The surface this binder covers lies on a type II toxin-antitoxin system RelE/ParE family toxin from Chitinophagaceae. It consists of a strand near the N-terminus and the helices beside it, where hydrophobic side chains sit among charged and polar ones. The binder is a nanobody (VHH) of 114 residues.

Target sequence: MASKPKEIIVSPLAAKDLDELYHYLQSEFEQIAVEKFNKKWISFLAVIATHPRLFPILNKQKNLRKYAIHPKTLIVYKPSVRAIEIVTVFNNRQNPKNLKLLISRKK

Starting nanobody: QVQLQESGGGLVQAGGSLRLSCAASGSITSDDIAGWYRQAPGKQREFVAISYKDIRVYAGSVKGRFTISRDNAKNTVYLQMNSLEPEDTAVYYCNVNKNGRSYWGQGTQVTVSA

Predicted starting complex, target first:
């Protein structure tokens, strides 16, 4: 029997983070910067949908992985059996304590 | 140029279902990004679902209740909405991105009464 493809779920936190990032890009840059980010975003989703464990572990116990979509922007995601959850999108303007909490289980 | 026309909206009681359709005037291929967005009165437009190749992406608020699908032979994108809640009340917009260009429909109203 054919296996179901993994769905990608954008958490409420990640959805807010992305909305803020798109608003920032629209207000500070030209439309082409928004389009370039959107292409990178979709390409990233395509990669993890087929290779959910490709990118580095952020926190092993929480099953969190990370991807730097831009030098100042980090995507945190969690693969599971049926789905991949986009947990948060960190950027330079966000509180670094949230990232530190996500990695606190590493010594 | 691609023109998009949404249909299937309406009034439904909480717990009900609706199926939205978005007919495109041109071809939709698997390389196109198709999606649904919604905007409630006084709020910003928000993401609901995207379909790209075999990938389906959902907002967490609709997880397990909404399903995006497409029939490329009919140049149509669908949104099956189950277990509707009053918070789902909004104008729903179809979006197709072809080669970096976004095309939007005019929207279809969905109203979910308690």
């Amino acid at each position: 029997m054919a296996s179901k493809p993994k769905e990608i779920i954008v958490s409420p936190l990640a959805a807010k983070d992305l909305d803020e990032l798109y608003h920032y890009l629209q207000s500070e840059f030209e439309q082409i910067a928004v389009e370039k980010f959107n292409k990178k975003w979709i390409s990233f989703l395509a990669v993890i949908a087929t290779h959910p464990r490709l990118f580095p572990i952020l926190n092993k116990q929480k099953n969190l992985r990370k991807y730097a979509i831009h030098p100042k922007t980090l995507i945190v995601y969690k693969p599971s059996v049926r789905a991949i959850e986009i947990v948060t999108v960190f950027n330079n303007r966000q509180n670094p304590k949230n990232l530190k909490l996500l990695i606190s289980r590493k010594k | 140029q691609v023109q998009l026309q949404e249909s299937g909206g309406g009034l439904v009681q909480a717990g009900g279902s609706l199926r939205l359709s978005c007919a495109a005037s041109g071809s939709i291929t698997s390389d196109d990004i198709a999606g649904w967005y919604r905007q409630a009165p006084g709020k910003q437009r928000e993401f609901v679902a995207i379909s790209y190749k075999d990938i389906r992406v959902y907002a967490g608020s609709v997880k397990g209740r909404f399903t995006i699908s497409r029939d490329n032979a009919k140049n149509t994108v669908y949104l099956q909405m189950n277990s509707l809640e009053p918070e789902d009340t909004a104008v729903y917009y179809c979006n197709v991105n072809k080669n970096g260009r976004s095309y939007w429909g005019q929207g279809t109203q969905v109203t979910v009464s308690a």

All structures and changes in binding described here are computed predictions, and none has been checked by experiment. Residues are numbered sequentially along each chain, not by an antibody scheme. Each candidate is made from the best design so far, called the template, and is compared with it.

## Candidate 1: Asp54Thr

Asp54Thr, in CDR2, gives a large predicted loss. The binder's Asp54 only grazes Pro5 of the target, and with threonine the complex has no reliable modelled arrangement. So faint a contact does not explain the result, though aspartate may help shape the CDR2 turn.

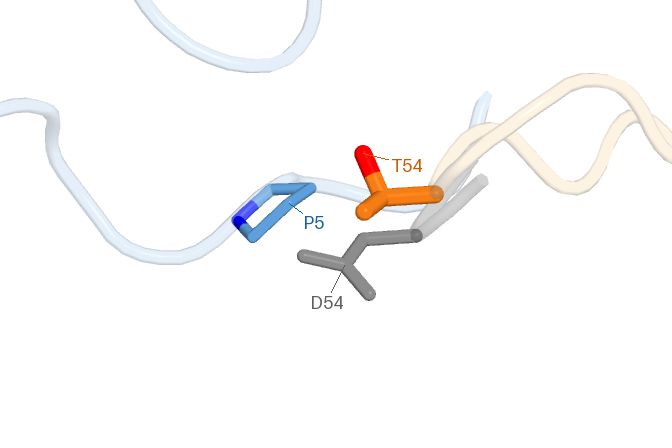
Asp54Thr beside target Pro5, with the old side chain in gray, the new one in orange and target residues in blue. Dashes in these pictures mark polar contacts in a single prediction; the discussion ignores those that don't recur across predictions.

## Candidate 2: Ile33Phe

The CDR1 substitution Ile33Phe brings a predicted loss. Ile33 rests against the target's helical Ile42, while the phenylalanine variant cannot be placed with confidence. Both side chains are hydrophobic, so the larger, flat ring probably fits this spot less well.

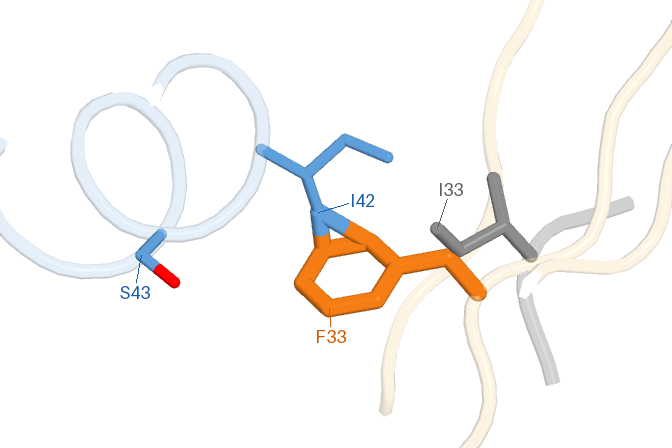
Ile33Phe with target Ile42 and Ser43.

## Candidate 3: Val57Pro

A large loss is predicted for Val57Pro in CDR2. Val57 lies against target Ile8, between binder residues 56 and 58, which hydrogen-bond to the target strand through their backbones. No dependable binding mode emerges with proline, whose ring restricts the backbone and could distort this strand pairing.

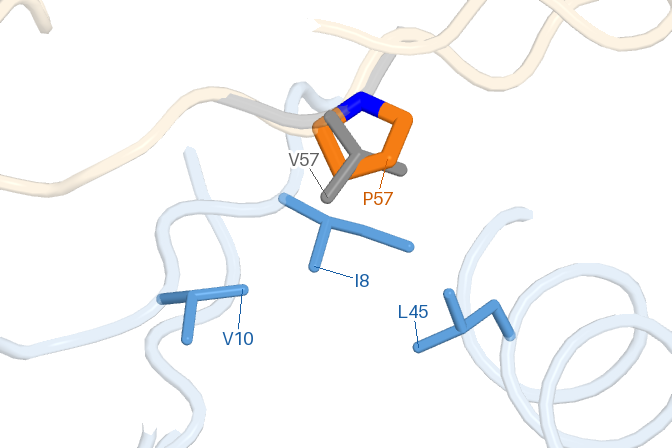
Val57Pro laid onto the earlier design's pose, with target Ile8, Val10 and Leu45.

## Candidate 4: Arg56Ile

Arg56Ile, also in CDR2, produces a large predicted loss. Arg56 forms a backbone hydrogen bond with target Ile8, and the variant's position on the target is uncertain. Isoleucine could in principle make the same bond, so the contacts leave the loss unexplained.

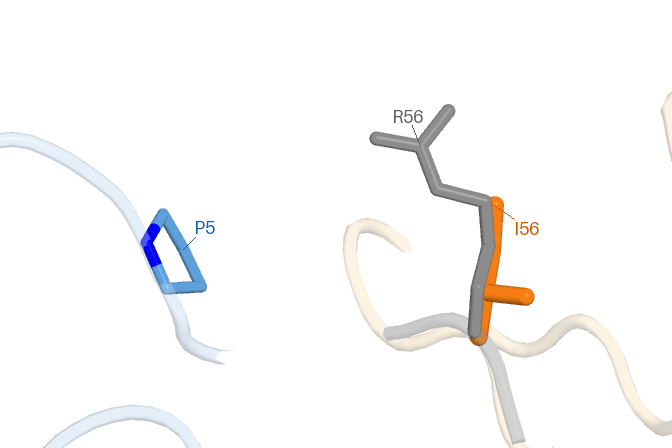
Arg56Ile near target Pro5.

## Candidate 5: Tyr52Trp

With Tyr52Trp in CDR2, the predicted loss is large. Tyr52 shares target Ile42 with the binder's Ile33, and the tryptophan variant finds no convincing fit. The wider double ring may be hard to accommodate against the helix.

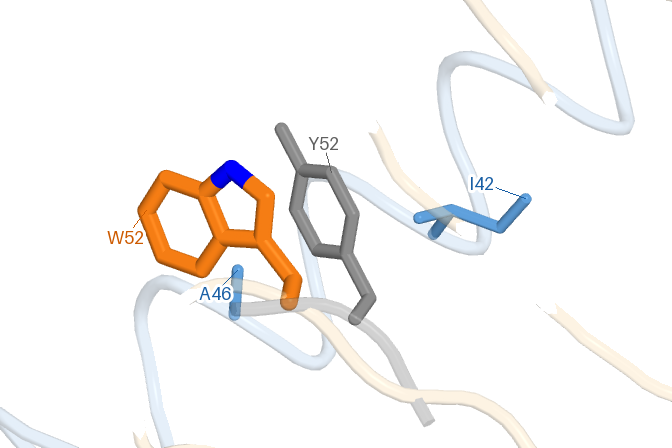
Tyr52Trp with target Ile42 and Ala46.

## Candidate 6: Arg56Tyr

Arg56Tyr leads to a large predicted loss. The template's backbone bond to target Ile8 gives way to a complex with no well-defined geometry. An aromatic ring fares as poorly here as isoleucine, and the contacts again offer no reason.

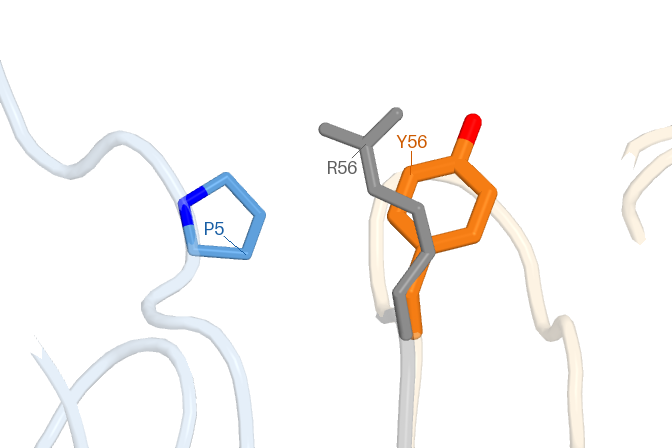
Arg56Tyr near target Pro5.

## Candidate 7: Tyr58Asp

The prediction for Tyr58Asp, in CDR2, is a large loss. Tyr58 lies across target Glu7 and Ile9, while its backbone hydrogen-bonds to Ile8 and Val10. The variant has no trustworthy placement. Aspartate probably gives up the ring's packing while bringing a negative charge close to Glu7.

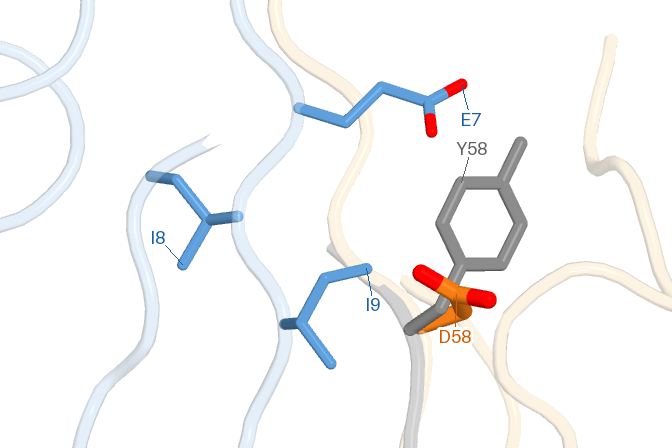
Tyr58Asp laid onto the earlier design's pose, with target Glu7, Ile8 and Ile9.

## Candidate 8: Tyr58Thr

Tyr58Thr also comes out as a large predicted loss, with the binding mode unresolved. Threonine is neutral and generally suits strands, so charge alone cannot account for both results at this position. The likelier common cause is removal of the broad ring that covers target Glu7 and Ile9.

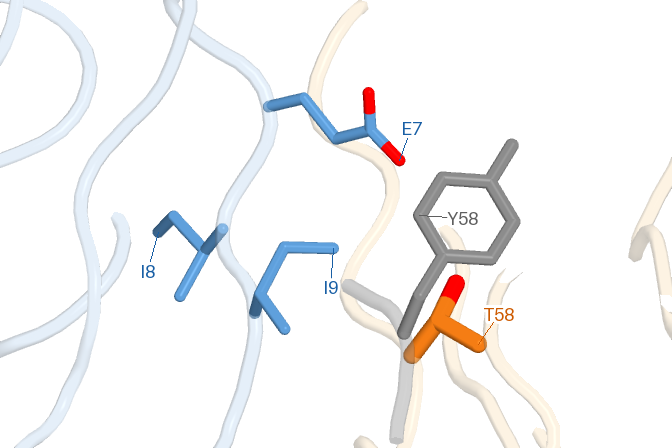
Tyr58Thr with target Glu7, Ile8 and Ile9.

## Candidate 9: Gly100Arg

In CDR3, Gly100Arg yields a predicted loss. Gly100 just brushes target Glu35. Arginine might pair with that carboxylate, but no credible complex is modelled. The target's Lys36 and Lys39 lie on the same stretch of helix and may make a positive charge unwelcome here.

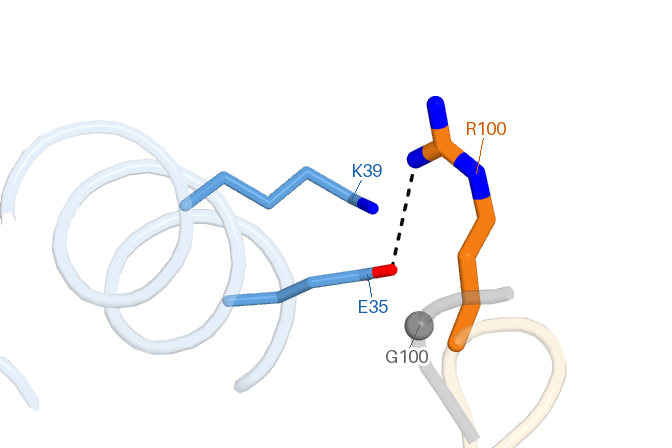
Gly100Arg with target Glu35 and Lys39.

## Candidate 10: Thr29Ser/Asp32Asn

Together, the CDR1 substitutions Thr29Ser/Asp32Asn give a large predicted loss. Neither original residue has a consistent contact with the target, yet the variant lacks a reliable orientation. An effect on loop shape or charge is possible, but the contacts do not explain it, and neither substitution can be singled out.

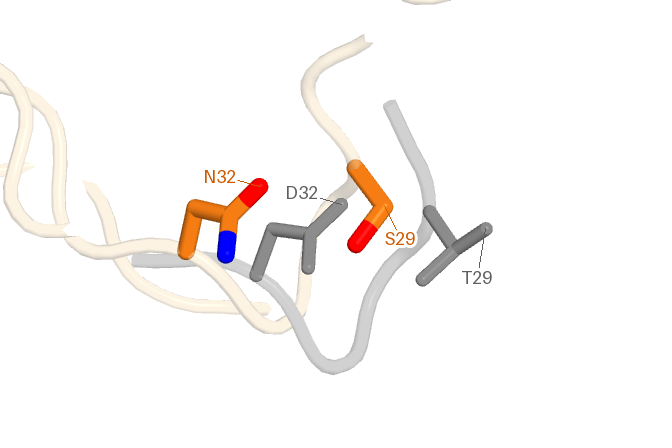
Thr29Ser/Asp32Asn, with no target residue close enough to be drawn.

## Candidate 11: Arg56Thr

For Arg56Thr the result is a large predicted loss. The complex is too uncertain to tell whether the backbone bond to target Ile8 survives. Threonine, like isoleucine, branches at the beta carbon, which may be awkward here, although that would not explain the tyrosine result.

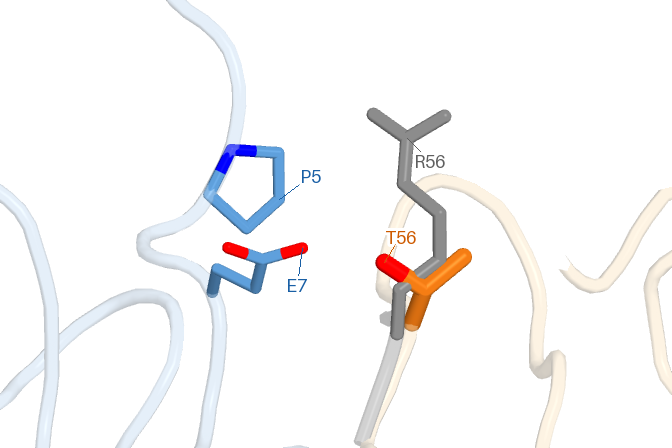
Arg56Thr near target Pro5 and Glu7.

## Candidate 12: Thr29Ser/Arg56Ile

Thr29Ser/Arg56Ile shows a large predicted loss. In the template, Thr29 stays clear of the target and Arg56 bonds to the backbone of target Ile8; the variant settles into no clear binding mode. Arg56Ile alone has a similar outcome, so serine offers no visible rescue, and its own effect remains unknown.

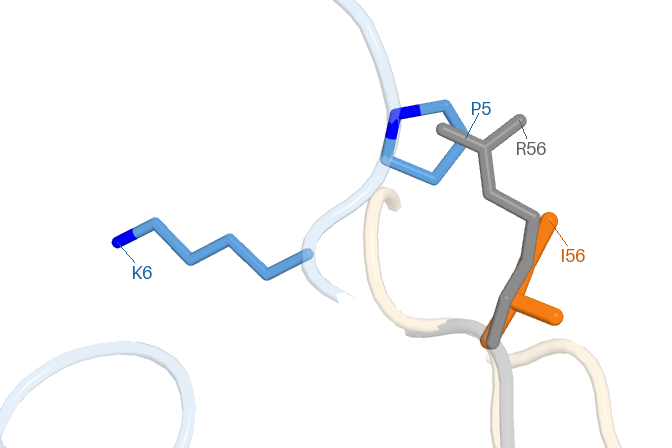
The Arg56Ile substitution near target Pro5 and Lys6.

## Candidate 13: Tyr52Gly

Tyr52Gly registers a predicted loss. Glycine removes the ring that leans on target Ile42, and the variant cannot be positioned reliably. Since both tryptophan and glycine fall short of tyrosine, the site seems to need packing from a side chain of about the original size.

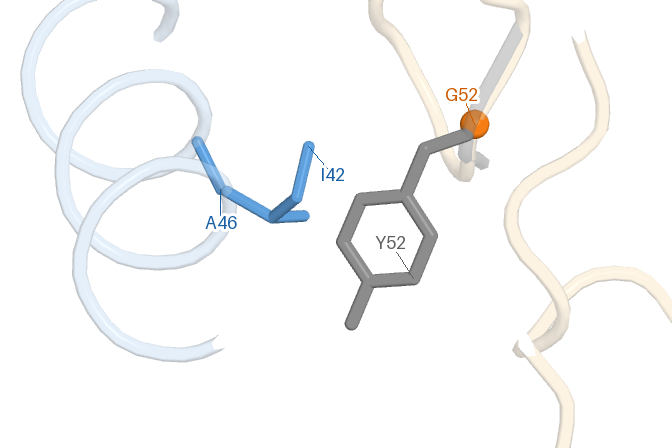
Tyr52Gly with target Ile42 and Ala46.

## Candidate 14: Ile55Val

Ile55Val, in CDR2, gives a predicted gain and becomes the template. Valine sits against the same helical target residues as isoleucine, Ala46 and Ala49. The unchanged contacts do not reveal the cause, but a side chain one carbon smaller may settle more easily onto this alanine patch while keeping it covered.

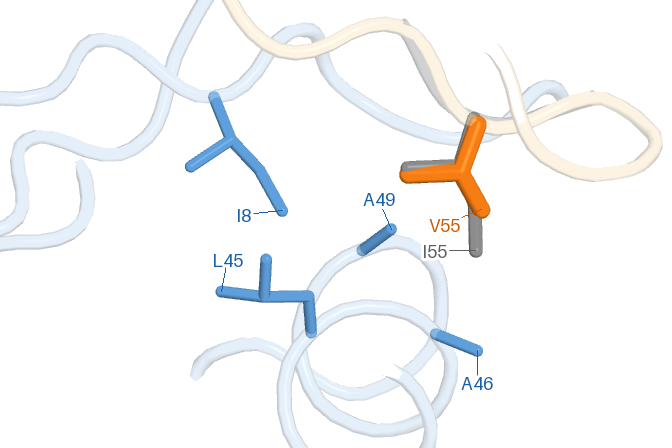
Ile55Val with target Ile8, Leu45, Ala46 and Ala49.

## Candidate 15: Val57Ile

Val57Ile incurs a large predicted loss. Valine packs against target Ile8, whereas the isoleucine variant has no secure placement. The two differ by a single methylene, which suggests that there is little spare room where the target's strand meets its helix.

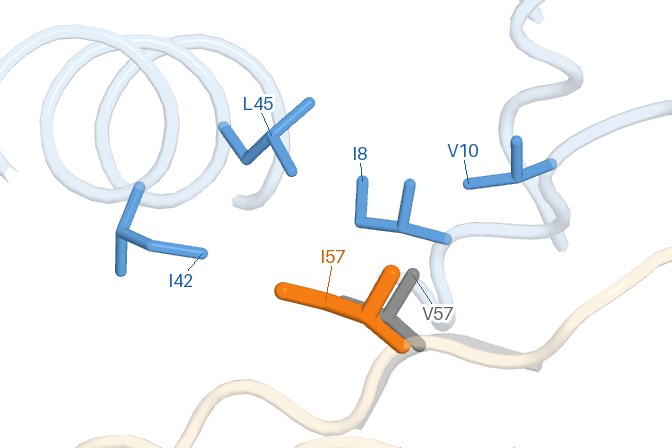
Val57Ile with target Ile8, Val10, Ile42 and Leu45.

## Candidate 16: Arg56Leu/Ala59Leu

A gain is predicted for Arg56Leu/Ala59Leu in CDR2, and both substitutions enter the template. Leu56 retains the backbone hydrogen bond to target Ile8. Ala59 lightly touches target Ile9 and Val10, while Leu59 makes similarly faint contact with Val10 and Ala15.

Leucine may add a little hydrophobic cover at 59, but neither substitution is tested alone, so neither can take the credit. Arginine is evidently dispensable at 56 in this setting. The earlier variants there lack both Val55 and Leu59, so they are not a direct comparison with leucine.

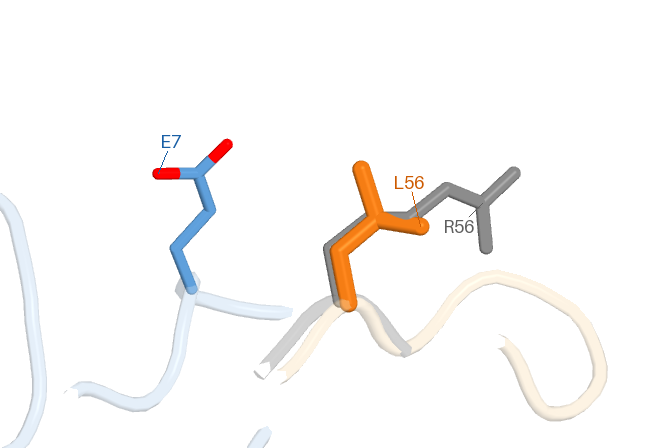
The Arg56Leu substitution near target Glu7.

## Candidate 17: Asn97Arg

The CDR3 substitution Asn97Arg earns a predicted gain and is carried forward. Asn97 hardly reaches target Asn38, whereas Arg97 packs against it and forms a salt bridge with target Glu35. The longer side chain probably helps both by lying along the helix and by delivering a positive charge to the carboxylate.

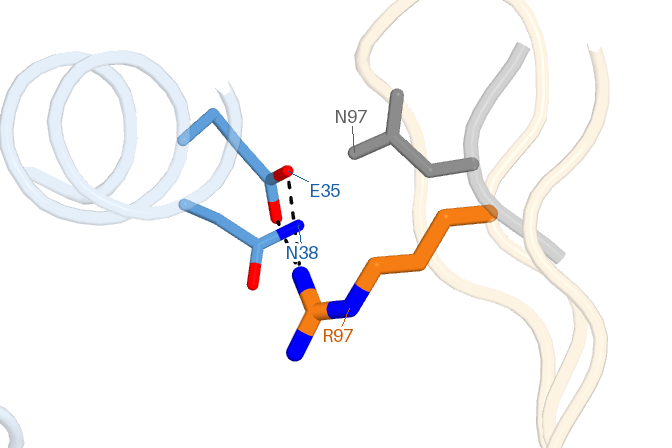
Asn97Arg with target Glu35 and Asn38.

## Candidate 18: Gly100Leu

Gly100Leu adds a predicted gain and joins the template. Where glycine only skims target Glu35, leucine packs against Ile32, Glu35 and Lys36. It likely covers the isoleucine and the hydrocarbon stems of the two charged residues. The contrast with Gly100Arg suggests that this spot prefers nonpolar bulk to positive charge, although the two are tested on different templates.

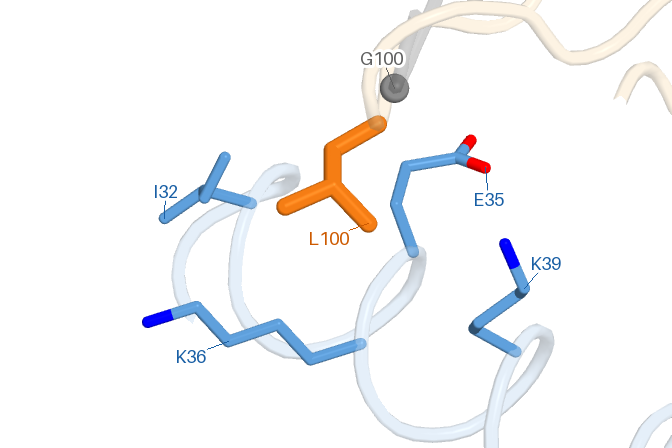
Gly100Leu with target Ile32, Glu35, Lys36 and Lys39.

## Candidate 19: Val57Thr

Val57Thr leaves predicted binding essentially unchanged, and the template keeps valine. By now Val57 contacts target Leu45 as well as Ile8, and threonine preserves both contacts. The binder's Ile50 also comes to rest against target Ile42, with no net benefit. Threonine is close to valine in size and branching, so, set beside the proline and isoleucine results, this suggests that shape matters more here than strict hydrophobicity.

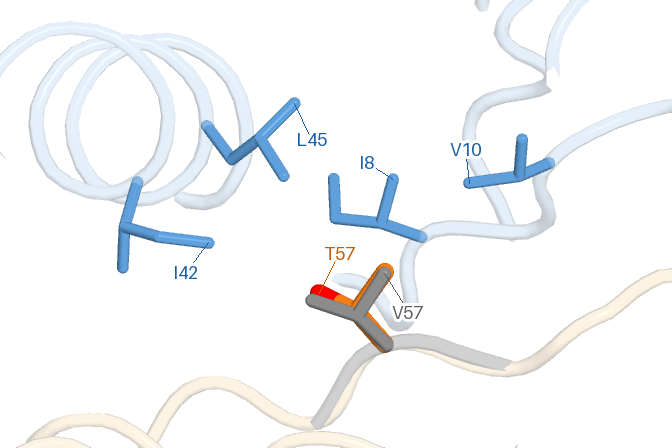
Val57Thr with target Ile8, Val10, Ile42 and Leu45.

## The resulting design

The best design overall is candidate 18, which carries Ile55Val/Arg56Leu/Ala59Leu/Asn97Arg/Gly100Leu. It shows a large predicted gain over the starting nanobody, and its interface is modelled with confidence.

Final nanobody: QVQLQESGGGLVQAGGSLRLSCAASGSITSDDIAGWYRQAPGKQREFVAISYKDVLVYLGSVKGRFTISRDNAKNTVYLQMNSLEPEDTAVYYCNVRKNLRSYWGQGTQVTVSA

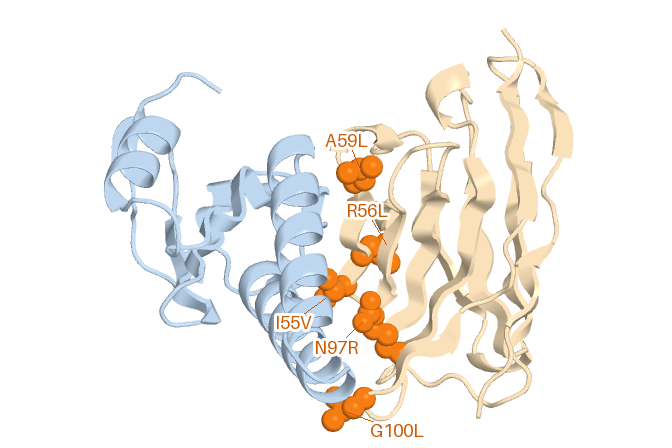
The whole final complex, with the target in pale blue, the binder in pale orange and the side chains that differ from the start as orange spheres.

## What the target wants

The predictions favor a binder that pairs its backbone with the target's N-terminal strand. Binder Leu56 and Tyr58 hydrogen-bond to target Ile8, and Tyr58 and framework Gly60 to Val10. Tyrosine is the preferred side chain at 58, where it covers target Glu7 and Ile9. Leucines at 56 and 59 are supported only as a pair. The framework's Phe47 and Lys63 pack against target Val10 and Ile9 respectively, though neither they nor Gly60 are varied.

On the neighboring hydrophobic face, the predictions favor closely matched sizes. Binder position 57 suits valine or threonine against target Ile8 and Leu45, and position 55 suits valine against Ala46 and Ala49. Ile33 and Tyr52 are best left on target Ile42, with the tyrosine also reaching Lys39 and Ala46 in the final model, and Asp54 is best kept beside target Pro5. In CDR3, the favored arrangement is arginine at 97, pairing with target Glu35 and lying against Asn38, with leucine at 100 covering Ile32, Glu35 and Lys36.

The predictions disfavor extra bulk at binder positions 33, 52 and 57, loss of the ring at 52 or 58, proline at 57, threonine at 54 and arginine at 100. They also argue against isoleucine, threonine or tyrosine at 56, at least in the starting background, and against Thr29Ser/Asp32Asn, which shows that residues with no steady target contact are not necessarily free to change.